User: How can a small protein grip an exposed stretch of beta sheet, where backbone groups need hydrogen-bond partners and greasy side chains lie among charged ones? The target is a DUF306 domain-containing protein from Alphaproteobacteria.

Target sequence: MISSVRMVGITAMFYISGCAGVPRSTEPLVGAWIVEDIAGRGIIDYSRIELVLEYDEQLSGSTGCNLLLGRYRVDGSAMTIDVAMTTRKVCPEALMYQERVFLGAIESIDSYRFDPTGALVLQDGNQPWVLAQSHKRRP

Starting minibinder: GRRRRYVTFRLRMNERVAEAFIRYLRRLPAEEYYALKNPRVFRRILRSFRREYPIDPREFSDGPIEFKFAARRRR

This is the structural model for those sequences.
Amino acid sequence: MISSVRMVGITAMFYISGCAGVPRSTEPLVGAWIVEDIAGRGIIDYSRIELVLEYDEQLSGSTGCNLLLGRYRVDGSAMTIDVAMTTRKVCPEALMYQERVFLGAIESIDSYRFDPTGALVLQDGNQPWVLAQSHKRRP
Amino acid sequence: GRRRRYVTFRLRMNERVAEAFIRYLRRLPAEEYYALKNPRVFRRILRSFRREYPIDPREFSDGPIEFKFAARRRR
């Protein structure tokens, strides 16, 4: 009789100790987002529209002409943006129109999602208003 | 959306100084941005900025830099 020794493979998973606290609901949104589309319109080539979202619901950015500050709120997929302040520099009329459309769009949204490429889609019901790509910013 | 009320302050500063002022304002909690529409609060914060950001007075040129503040939305 040959004695059989079976080693049961105990999966010694060295658990990564997550000492971090519970993630905020804002966490997937945190970062810099470069806007590529507003209401089905592209962005004027020489302009740059940006939203920077922070963990503490602070929002800042650029309209392509003016700077903005505000806040956002997130609950699940529900999201609102409130722009508290902008600068009011005068730019060429095309940029002023783009700014008006952008500010109207972000203040009209009620939700967000990520598309399959990881782009941020800000939407009003089923109407997508803003498409933005993540951008890593250097301090 | 609904028509919003705005308060506008017109400042003599160039764009570089305006960007620095915006960076200064980012140090405030977001809800405090709404207090800036009060002229006394805005002027107090601007004075604090000028003390902390040593700028050549000539950089406060006749630029048409205006700061527009929205009333907080009711939700």

Reply: This 75-residue binder pairs its second strand with the backbone of target A84, T86 and R88, and lays two helices over neighbouring side chains. All structures and binding outcomes here are computed, not measured. The best design so far serves as the baseline.

User: What does E15D/R75A do?

Reply: Binder E15, in helix 1, forms a salt bridge with target K89, while terminal R75 has no lasting partner. Computed binding is essentially unchanged, so the baseline stays. Aspartate keeps the bridge, suggesting a shorter acid suffices.

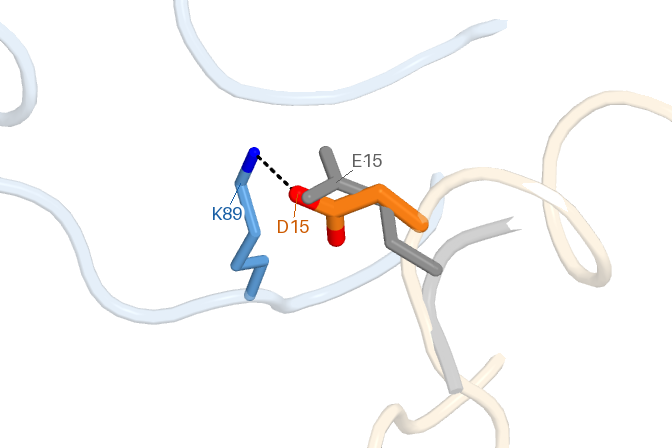
E15D beside target K89, with the old side chain gray, the new one orange and target residues blue. Dashes in these pictures mark polar contacts in a single prediction; the text goes by what most predictions agree on, which may be fewer bonds.

User: And L28M?

Reply: Binder L28, between the helices, makes a backbone hydrogen bond to target Q58. The design ranks better and becomes the baseline. Methionine keeps that bond and adds no contact, leaving the gain unexplained.

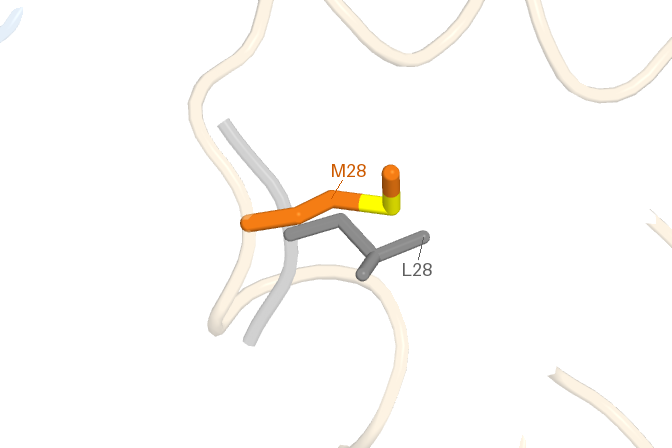
L28M, with no target residue near enough to draw.

User: What about A30L/F69Y?

Reply: Binder A30, in helix 2, touches target Q58 and R71; F69, in strand 2, rests against target M85. Predicted affinity falls sharply, and the pair is dropped. No reliable binding arrangement emerges. Leucine's bulk or tyrosine's hydroxyl could be responsible.

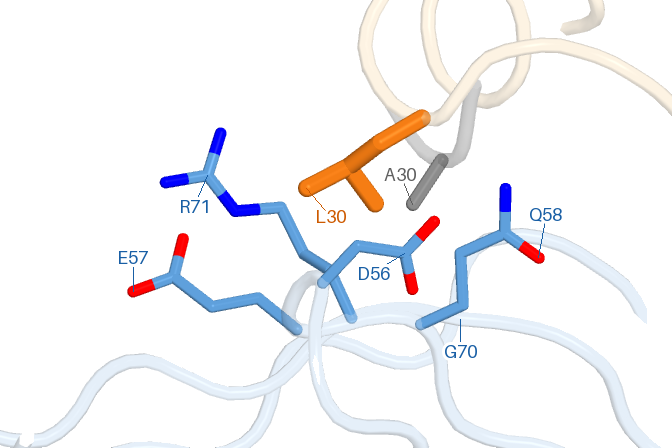
A30L near target D56, E57, Q58, G70 and R71.

User: How does A30Q fare?

Reply: Replacing only that alanine beside target Q58 and R71 ranks worse. Glutamine touches R71 but loses Q58, so a small side chain probably fits better.

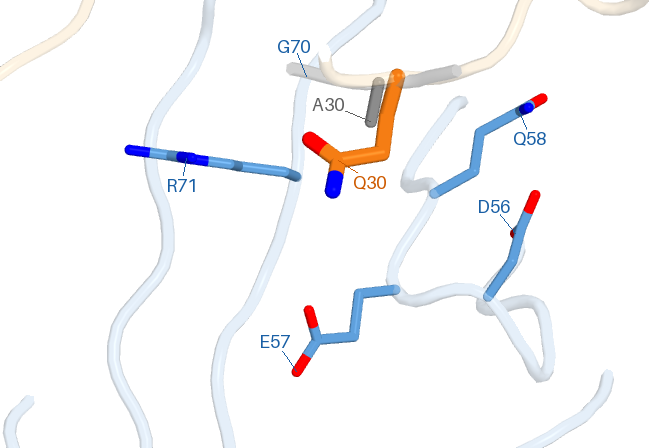
A30Q near target D56, E57, Q58, G70 and R71.

User: What happens with R26W/R72E?

Reply: Binder R26, in helix 1, forms a salt bridge with target E54 and contacts Q58, S60 and L69. Binder loop residue R72 sits near the similarly charged target R71. The design comes out behind in the prediction. Tryptophan meets target V52, E54, Q58 and S60, while E72 finds no stable partner. Losing the bridge and the L69 contact may outweigh any relief from repulsion.

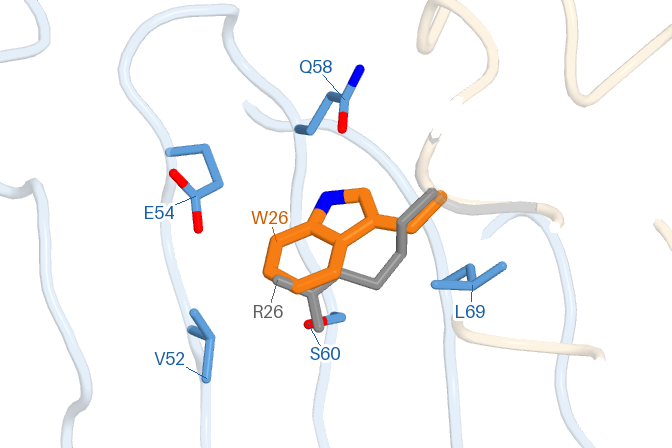
R26W among target V52, E54, Q58, S60 and L69.

User: And R12P/R73P?

Reply: Both lie in binder loops. R12 has no regular contact, whereas R73 forms salt bridges with target D82 and E107. Computed binding goes up, and both mutations are kept. P73 only grazes target R71 and D82, P12 stays free of the target, and binder R74 gains a backbone hydrogen bond to D82. Either proline might help by stiffening its loop.

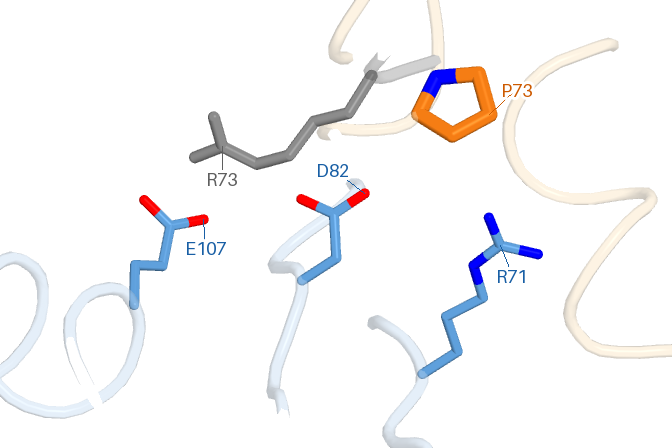
R73P near target R71, D82 and E107.

User: What does L25I/K68R do?

Reply: Binder L25, in helix 1, touches target L69. K68, in strand 2, pairs with target T86 through the backbone and lies against R88. Predicted affinity rises, making this the baseline. Those contacts persist, with R68 close to the positive charge of target R88, so they offer no clear explanation.

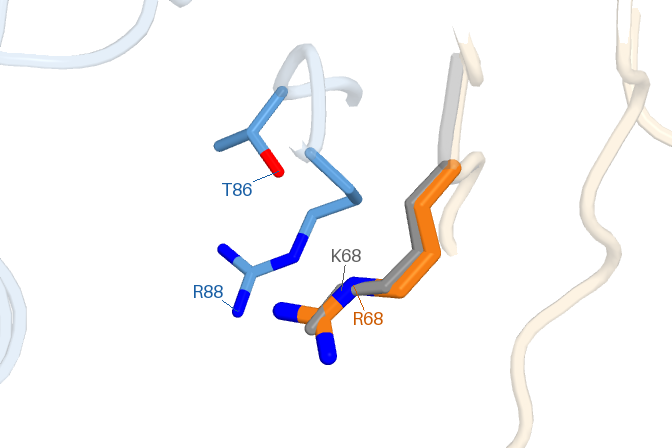
K68R beside target T86 and R88.

User: How about R4W/E31M?

Reply: Binder loop residue R4 forms salt bridges with target D82 and E107 and hydrogen-bonds to the V83 backbone. E31, in helix 2, brushes target R71. The design ranks far worse. M31 settles against R71, but W4 holds nothing steadily. Losing arginine's grip on the acidic patch is the likely cost, though the mutations are not separated.

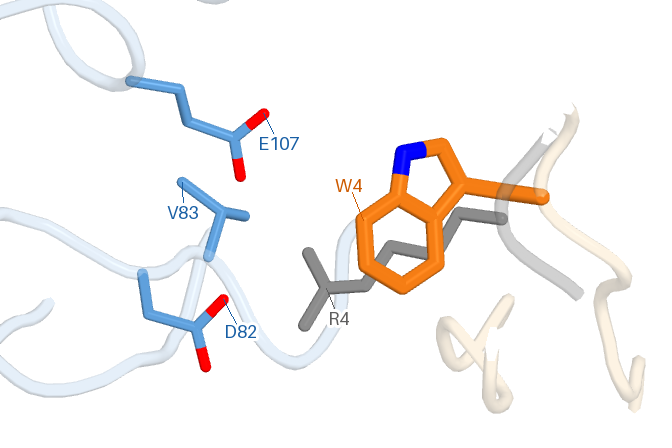
R4W near target D82, V83 and E107.

User: And R27Y/P73H?

Reply: Binder R27, in helix 1, has no lasting contact, and P73 skims target D82. Computed binding goes down steeply. Both replacements make only marginal contact, while binder R26 and Y33 lose hydrogen bonds to target Q58, and R26 leaves target L69. The helices may sit less snugly.

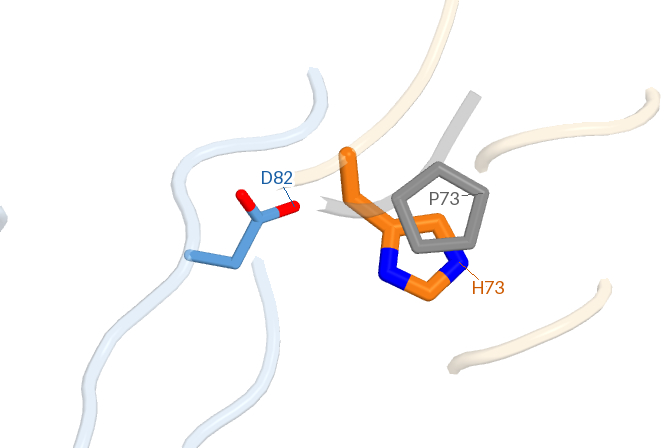
P73H beside target D82.

User: What comes of I25G/R75M?

Reply: Binder I25 rests against target L69, and R75 hardly reaches target T80. This comes out far behind in the prediction. Glycine nearly loses L69, binder R26 loses it too, and M75 has no stable partner. Glycine probably removes useful hydrophobic surface and loosens the helix, although R75M may contribute.

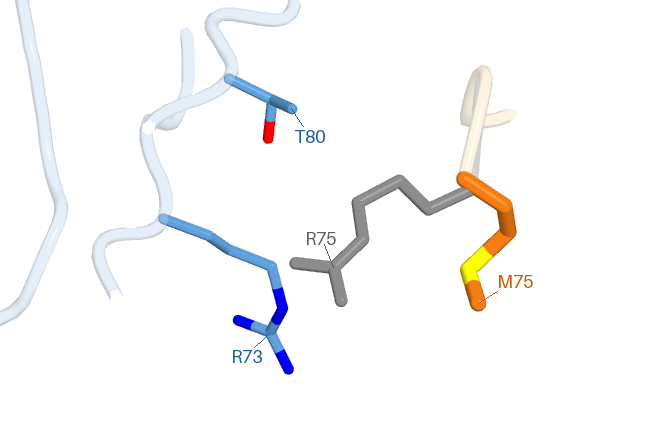
R75M near target R73 and T80.

User: What about M28F/A30P?

Reply: Binder M28 has the backbone hydrogen bond to target Q58, and A30 touches target Q58 and R71. Predicted affinity falls. Proline keeps both contacts, but F28 loses the bond. That loss, or proline's backbone constraint, could account for it.

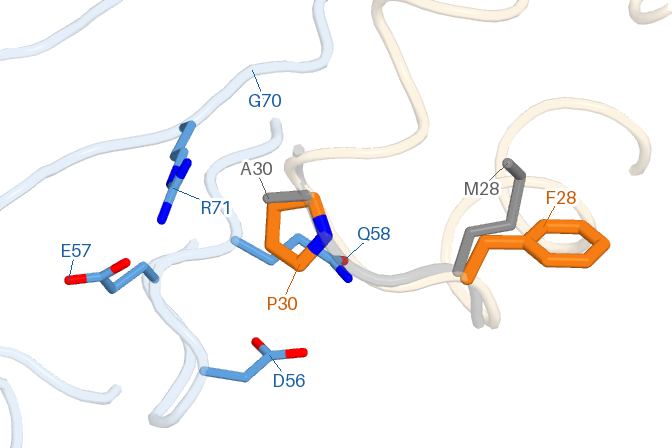
M28F/A30P near target D56, E57, Q58, G70 and R71.

User: And F67Y/F69Y?

Reply: Both strand 2 phenylalanines touch target M85, and F67 also meets target T87. The design ranks far worse, with no dependable placement on the target. Added hydroxyls may be costly in greasy surroundings. Both designs containing F69Y fare this way, but neither isolates it.

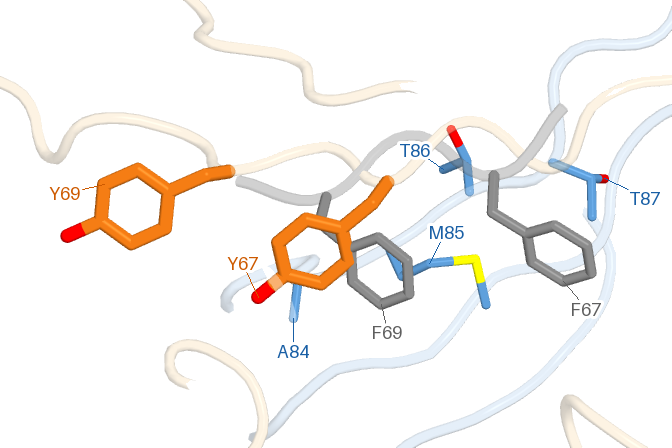
F67Y/F69Y laid onto the baseline's pose, near target A84, M85, T86 and T87.

User: How does R26I fare?

Reply: In this baseline, binder R26 hydrogen-bonds with target Q58 and S60 and touches L69. Computed binding goes down. Isoleucine retains the backbone bond to Q58 and lies against Q58 and L69, but loses S60. A long polar side chain seems better suited here.

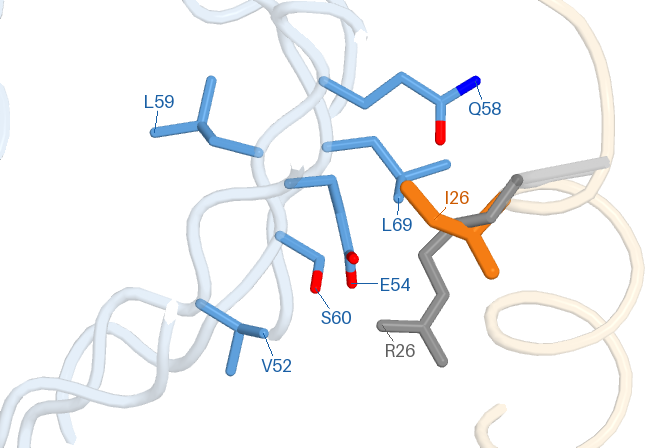
R26I among target V52, E54, Q58, L59, S60 and L69.

User: What does R68N do?

Reply: Binder R68 pairs with target T86 and lies against target R88. Predicted affinity holds about level, so R68 stays. Asparagine keeps both contacts without the charge repulsion, suggesting that charge is not decisive here.

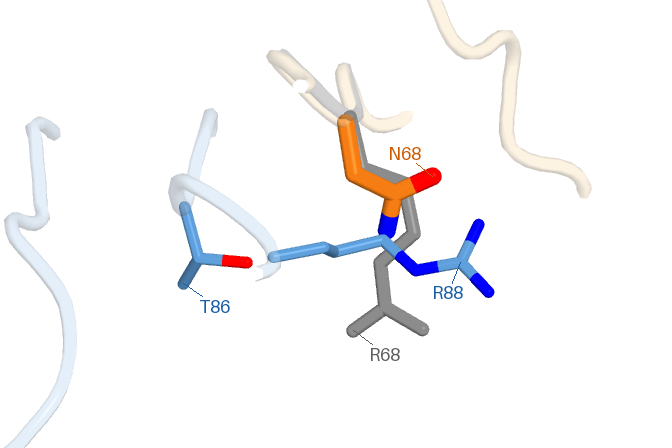
R68N beside target T86 and R88.

User: And F69D?

Reply: Binder F69 lays its ring against target M85. Computed binding goes down sharply, and the complex cannot be modelled with confidence. A short, charged side chain is probably a poor partner for methionine.

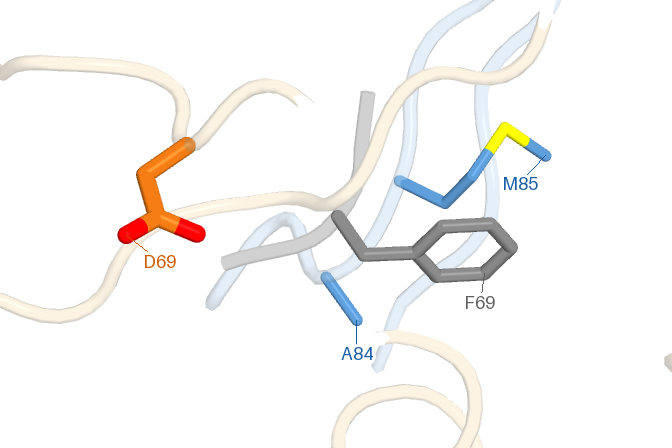
F69D laid onto the baseline's pose, near target A84 and M85.

User: What about F69S?

Reply: The same ring against target M85 gives way to a small, uncharged side chain. The design ranks far worse. Serine scarcely reaches target A84 and M85, although binder I25 now meets M85. This suggests that losing the ring is costly even without adding a charge.

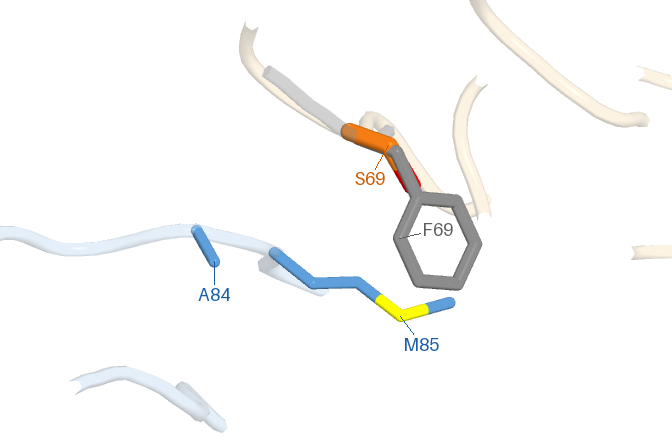
F69S near target A84 and M85.

User: What happens with I22V?

Reply: Binder I22, in helix 1, touches target L67 and M85. The design comes out ahead in the prediction and becomes the baseline. Valine keeps both contacts and adds target L69, though binder R26 and Y33 lose their hydrogen bonds to the target. The smaller side chain may let the helix settle better against this hydrophobic patch.

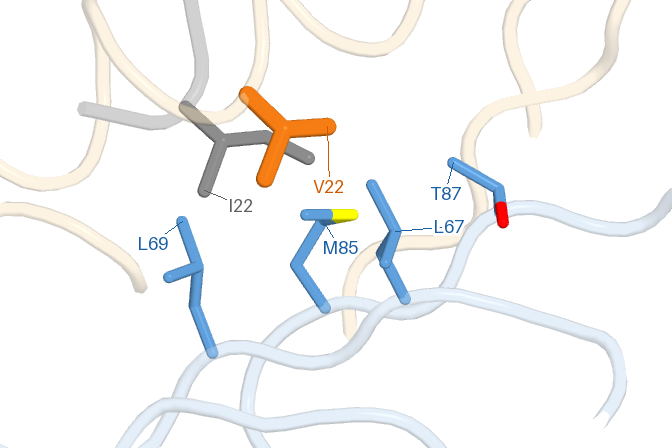
I22V among target L67, L69, M85 and T87.

User: Which design is best overall?

Reply: The one carrying R12P/I22V/L25I/L28M/K68R/R73P. It ranks far better than the start, and its interface is predicted with confidence.

Final sequence: GRRRRYVTFRLPMNERVAEAFVRYIRRMPAEEYYALKNPRVFRRILRSFRREYPIDPREFSDGPIEFRFAARPRR

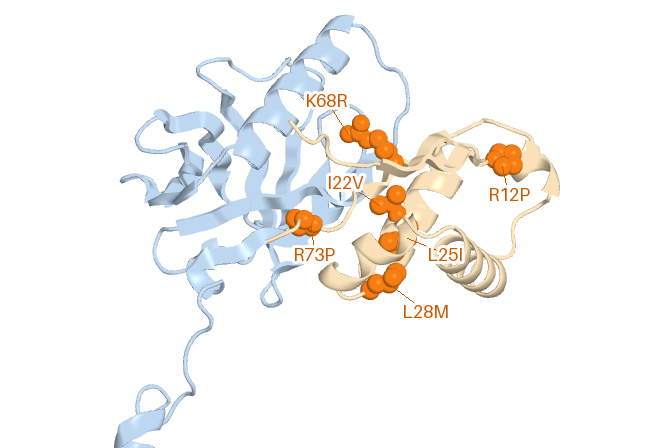
The final complex, with the target pale blue, the binder pale orange and side chains that differ from the start as orange spheres.

User: What does this target want from a binder?

Reply: The predictions favor a paired strand beside a hydrophobic core. Binder positions 66, 68 and 70 bond to the backbone of target R88, T86 and A84, and 68 accepts arginine or asparagine. Binder V22, I25, F67 and F69 cover target L67, L69, M85 and T87, with compact branched side chains on the helix and plain aromatic rings on the strand. Binder Y33 extends that cover, and Y34 hydrogen-bonds to target D82.

Around the rim, the favored binder has arginine at 4 facing target D82 and E107, an acid at 15 facing target K89, arginine at 26, methionine at 28 and alanine at 30. R12P/R73P and L25I/K68R are supported only as pairs.

The predictions argue against small polar or charged residues at 69, glutamine at 30 and isoleucine at 26. Less certainly, because the mutations come in pairs, they also discourage tyrosine at 69, glycine at 25 and giving up the arginine at 4.